# Nanobody design against a DUF503 domain-containing protein

The target is a DUF503 domain-containing protein from Aquificaceae.

Target sequence: MVVGVLMVELFMPENSSLKEKRYYMRSIKDRLRNQFNVSVAEIDHQDKWQRSSIAVVCAGSEYSYVQETLGKVRNFLDRNFPELIMSFKDKYLTPDM

Starting nanobody, numbered sequentially along the chain: QVQLVESGGGLAKPGGSLRLSCVATGTLDNILAMGWYRQAPGKDRELVAEIYSNGRIIYADSVKGRFTISRDDAKNAVYLQMSDLKSEDTAVYYCNIVDFSVSGGSISRDDYWGQGTRVTVSS

This is the structural model for those sequences.
Amino acid sequence: MVVGVLMVELFMPENSSLKEKRYYMRSIKDRLRNQFNVSVAEIDHQDKWQRSSIAVVCAGSEYSYVQETLGKVRNFLDRNFPELIMSFKDKYLTPDM
Amino acid sequence: QVQLVESGGGLAKPGGSLRLSCVATGTLDNILAMGWYRQAPGKDRELVAEIYSNGRIIYADSVKGRFTISRDDAKNAVYLQMSDLKSEDTAVYYCNIVDFSVSGGSISRDDYWGQGTRVTVSS
Repeated sequence: MVVGVLMVELFMPENSSLKEKRYYMRSIKDRLRNQFNVSVAEIDHQDKWQRSSIAVVCAGSEYSYVQETLGKVRNFLDRNFPELIMSFKDKYLTPDM
Repeated sequence: QVQLVESGGGLAKPGGSLRLSCVATGTLDNILAMGWYRQAPGKDRELVAEIYSNGRIIYADSVKGRFTISRDDAKNAVYLQMSDLKSEDTAVYYCNIVDFSVSGGSISRDDYWGQGTRVTVSS
């Protein structure tokens, strides 16, 4: 079994509001959950409301499937929310046990 | 056991300059962001500048054109060049590094903070 985590750092534009942030984050999470076989978690930032982080998690039997899924997620985010994306980093685990 | 060591704070006159440095000790895996925050007496901590792994930089409006953030990946260091200092820049400045790592079968996103370096701008 392989578990992949794609960590995404986002920053809301200077002309955005807290209401717009909530809309964008809900839209991103819903679209990811609906289009990909992934779990999505959001991390709030107490020091700057415009910062957001999401973790996108994919589990599968094969590394190639997990890597391809997270690659599609990355491409989807780059295509649909390019102005918000600040970082992508991924890591993969093979759970021992 | 990542520790951030800040330096370069001190006393400056209005219009003066200071350069803050922050160096991480220990092992960092994949740095997501490096930045500087500040906290003035009686106020909440606020973002001053941040540089992300894709190369994008965010500055607070109050420091745009006066401060410059930079990094040295070989040293795991982040710097803040402060120019045209004003009395409202008086604060404790904190370094922040965000790392995305794997250790002992765990994946984590960790915020590391320095202890702070004091900047005082007095007329």

All structures and binding effects described here are computed predictions, not experimental measurements.

1. With D29N+I58A+F100I, the modelled interaction gets much weaker than in the starting nanobody, our first reference. There, D29 in CDR1 forms a salt bridge with target K91, and I58 in CDR2 rests on target F11 and M86. F100 in CDR3 lies across target V5, M7 and K89 through K91. The edits remove a charge and shrink two hydrophobic side chains, and no reliable bound structure emerges. We cannot tell which matters most.

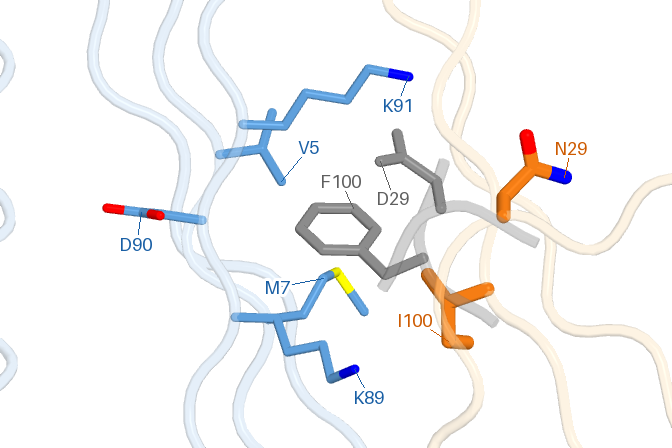
F100I and D29N beside target V5, M7, K89, D90 and K91, with old side chains gray, new ones orange and target residues blue. Only one of the repeated predictions is pictured each time, with dashes for its possible hydrogen bonds; the description keeps to bonds found in a majority of the models.

2. F100W is predicted to weaken binding. Tryptophan keeps the aromatic character of this CDR3 position, but the complex becomes uncertain. Perhaps the larger ring fits poorly on the patch between target V5, M7 and the lysine side chains.

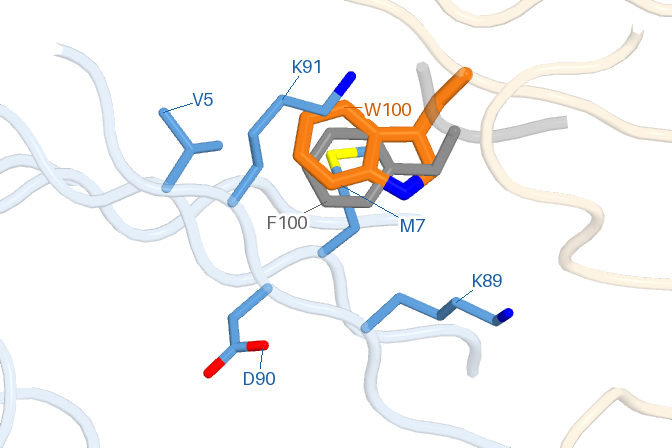
F100W with target V5, M7, K89, D90 and K91.

3. S53H, in CDR2, brings a large predicted loss. The binder's serine hydrogen-bonds to target S87 through both backbone and side chain. Histidine leaves no dependable model of the complex, plausibly because a ring is too bulky for such a close approach to the target's strand.

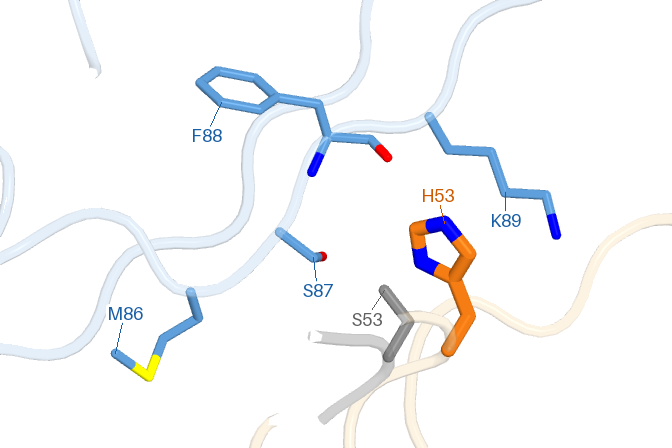
Binder edit S53H with target M86, S87, F88 and K89.

4. R56K+F100L+R109K is predicted to weaken binding sharply. In the reference, R56 in CDR2 hydrogen-bonds to the backbone of target E83 and I85. R109 in CDR3 pairs with target E9 and hydrogen-bonds to target S53. Lysines keep the charges but offer different bonding geometry, while leucine gives up the ring at 100. The binder's placement is unresolved, and no single edit can be blamed.

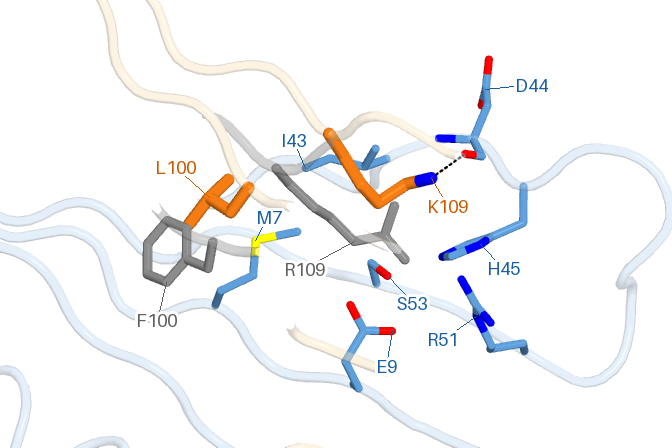
R109K and F100L with target M7, E9, I43, H45, R51 and S53.

5. For N30W, the modelled interaction is far weaker. The small, polar N30 in CDR1 leans against target K89. Tryptophan could in principle cover more of that lysine, but no convincing complex forms in the model, which suggests limited room here.

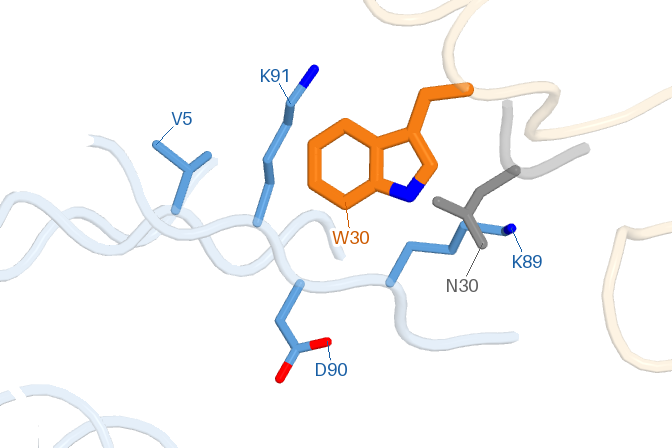
N30W with target V5, K89, D90 and K91.

6. I58T gives a large predicted loss, with no trustworthy bound arrangement. Threonine is branched like isoleucine but smaller and polar, so it probably makes a poor partner for the nonpolar target F11 and M86. This CDR2 position seems to need its hydrophobic bulk.

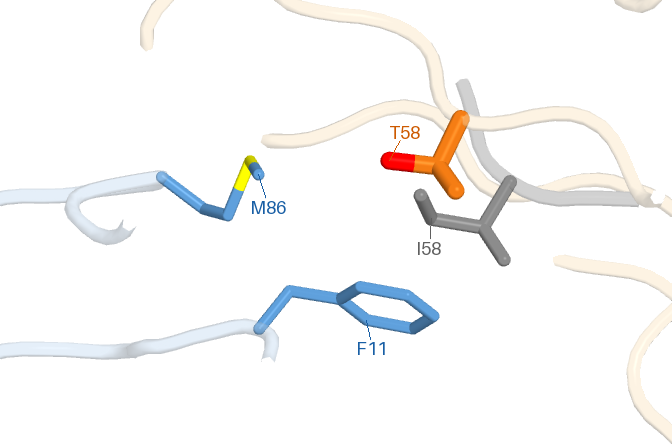
I58T with target F11 and M86.

7. With I31R+Y52H+V102I, the modelled interaction weakens. In the reference, I31 in CDR1 only grazes target K89, Y52 in CDR2 lies against target E9 and M86, and V102 in CDR3 meets target K91. An arginine near a lysine could be unfavorable, as could a smaller, more polar ring at 52. With the edits combined and the complex uncertain, these remain guesses.

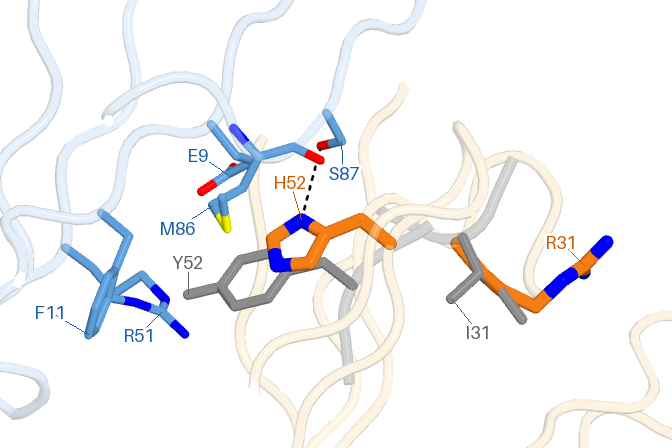
Y52H and I31R with target E9, F11, R51, M86 and S87.

8. R109H is predicted to strengthen binding and becomes the reference. The CDR3 arginine has a salt bridge to target E9, but also sits near the positive target R51. Histidine gives up that bridge, keeps the contact with target M7 and the hydrogen bond to target S53, and adds packing against target I43. Relief of repulsion and a better fit may outweigh the lost ion pair. Other contacts shift too: binder Y52 now touches target R51, while framework Y37 leaves target D47 and R51 for K48.

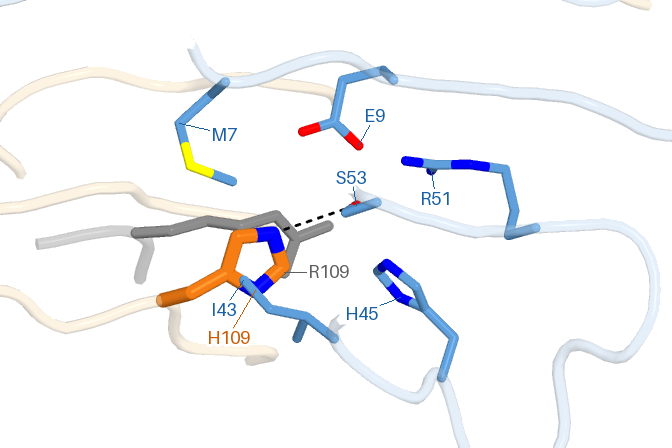
R109H with target M7, E9, I43, H45, R51 and S53.

9. L32I produces a predicted loss. In the reference, this CDR1 leucine touches both target E9 and K89, whereas isoleucine keeps only E9. The two side chains are the same size, so branching nearer the backbone probably costs useful reach.

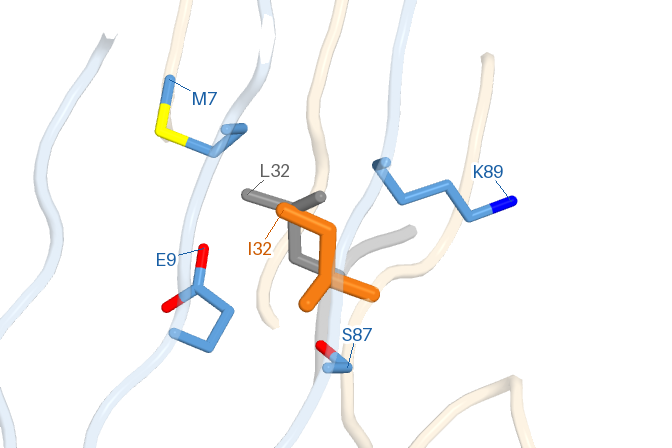
L32I with target M7, E9, S87 and K89.

10. D111Y makes the modelled interaction much weaker. In the reference, D111 in CDR3 hydrogen-bonds to target H45 and forms a salt bridge with target K48. A neutral, bulky tyrosine cannot supply that charge pairing, which may be why the binder finds no well-defined position.

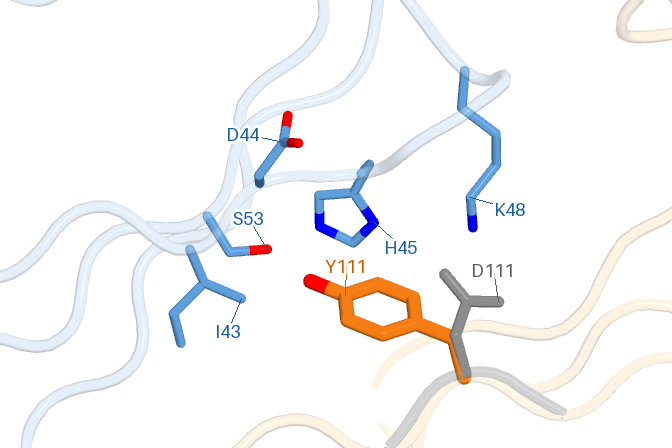
D111Y laid onto the earlier design's pose, with target I43, D44, H45, K48 and S53.

11. Y52F yields a predicted gain and joins R109H in the reference. The CDR2 ring touches target E9, R51 and M86 both before and after, so the contacts do not explain the change. One possibility is that the tyrosine hydroxyl is partly buried without a good partner.

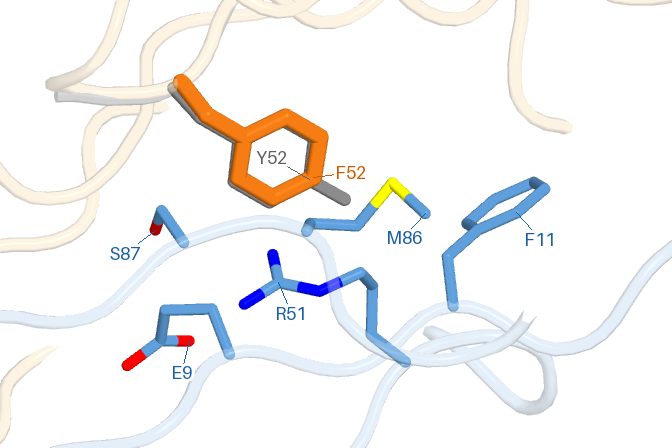
Y52F with target E9, F11, R51, M86 and S87.

12. D111L is predicted to weaken binding greatly, and the bound arrangement is again unclear. Leucine is much closer to aspartate in size than tyrosine is, but can neither hydrogen-bond to target H45 nor pair with target K48. That points to lost polar chemistry more than to crowding.

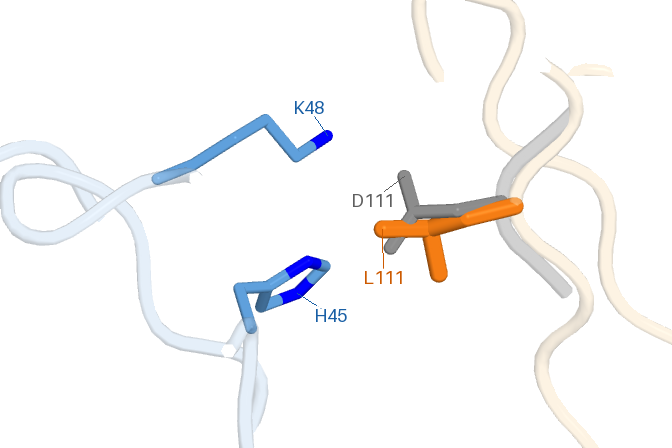
D111L laid onto the earlier design's pose, with target H45 and K48.

13. With D111K, the modelled interaction gets weaker. Lysine rests against target H45, but the hydrogen bond and the salt bridge to target K48 are gone, and framework D61 loses touch with target E14. All three replacements remove the negative charge, which is the likely common cause. Why reversing the charge costs less than removing it is unclear, though lysine's flexibility may help.

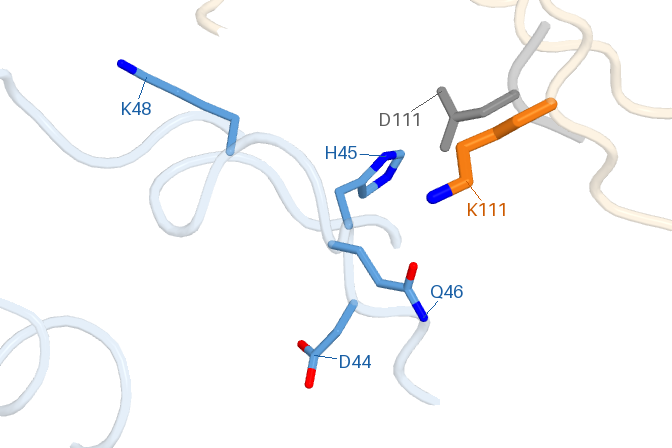
D111K with target D44, H45, Q46 and K48.

14. F52I leads to a large predicted loss. Isoleucine keeps this CDR2 position hydrophobic, yet the complex can no longer be modelled with confidence. A flat ring probably spans target E9, R51 and M86 in a way a short, branched chain cannot.

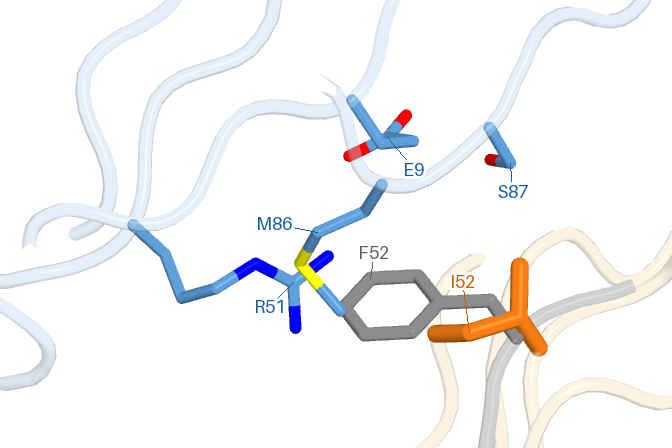
F52I with target E9, R51, M86 and S87.

15. For L32Y, predicted binding falls steeply, and the binder has no settled placement. The CDR1 leucine lies between target E9 and K89, where a rigid tyrosine may be too large. Together with L32I, this suggests that the site is selective about shape.

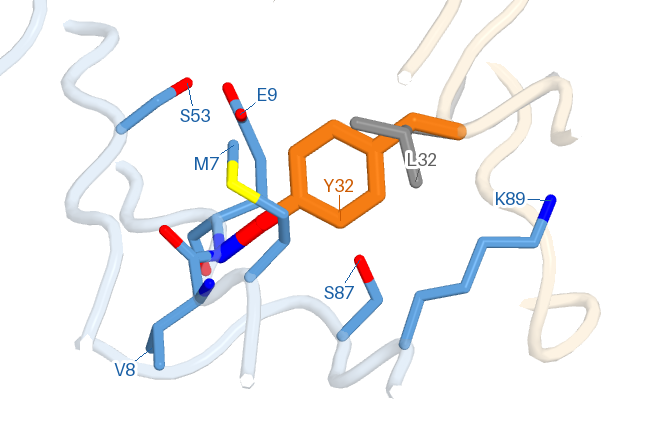
L32Y with target M7, V8, E9, S53, S87 and K89.

16. L32M+N54G+R56K strengthens the modelled interaction, and all three edits enter the reference. In CDR1, methionine keeps leucine's contacts with target E9 and K89 and also reaches target M7 and F88, as a flexible, unbranched chain might. In CDR2, G54 loses asparagine's hydrogen bond to the target M86 backbone and only brushes target S87. K56, like the arginine before it, bonds to the target I85 backbone and lies against M86. Elsewhere, binder F52 gains contact with target F11, and binder I107 with target L93. Methionine is an appealing explanation, but this design does not isolate it.

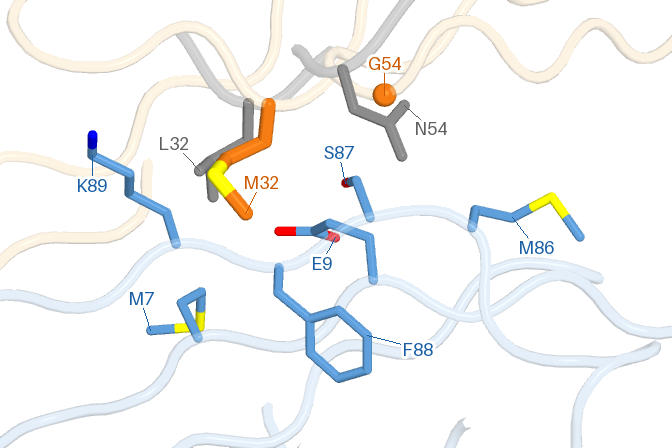
L32M and N54G with target M7, E9, M86, S87, F88 and K89.

17. N30S+S53T+F100I is predicted to weaken binding, so the reference stands. S30 in CDR1 still touches target K89 and adds a hydrogen bond to target K91. In CDR2, binder position 53 makes only glancing contact as either serine or threonine. I100 in CDR3 keeps target M7 and K91 but loses V5 and K89. That smaller footprint fits the earlier predicted losses whenever F100 is replaced, although the other edits may contribute.

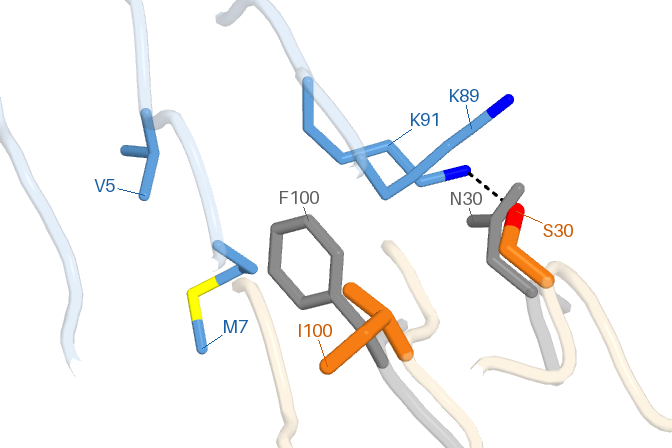
F100I and N30S with target V5, M7, K89 and K91.

The best design overall is design 16, carrying L32M+Y52F+N54G+R56K+R109H. Its interface is confidently modelled, and it is predicted to bind much more strongly than the starting nanobody.

Final sequence: QVQLVESGGGLAKPGGSLRLSCVATGTLDNIMAMGWYRQAPGKDRELVAEIFSGGKIIYADSVKGRFTISRDDAKNAVYLQMSDLKSEDTAVYYCNIVDFSVSGGSISHDDYWGQGTRVTVSS

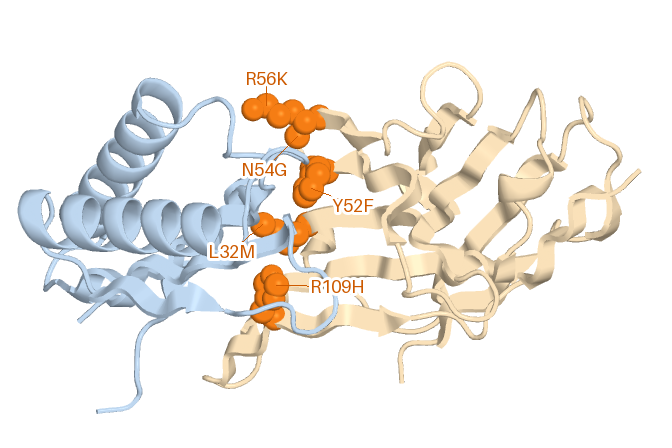
The final complex, with the target pale blue, the binder pale orange and the side chains that differ from the start as orange spheres.

So what does this target want? Across its strands, the predictions favor hydrophobic side chains of the right shape. These include binder F100 over target V5, M7, K89 and K91, and binder F52 with I58 over target F11 and M86. A flexible methionine at binder 32 suits the surface around target M7, E9 and K89, though it is tested only alongside other edits.

Among polar positions, the predictions favor an acidic D111 facing target H45 and K48. They also prefer histidine to arginine at binder 109, near target R51, where in the final model it hydrogen-bonds to target E9 and S53. The best design retains salt bridges from binder D29 to target K91 and from binder E50 to target R51, along with the bond from binder K56 to the target backbone, though none is tested alone.

The predictions disfavor bulky rings at binder 30, 32 and 53, tryptophan at 100, and isoleucine at 32 or 52. They also argue against a smaller, polar residue at 58 and against giving up the negative charge at 111.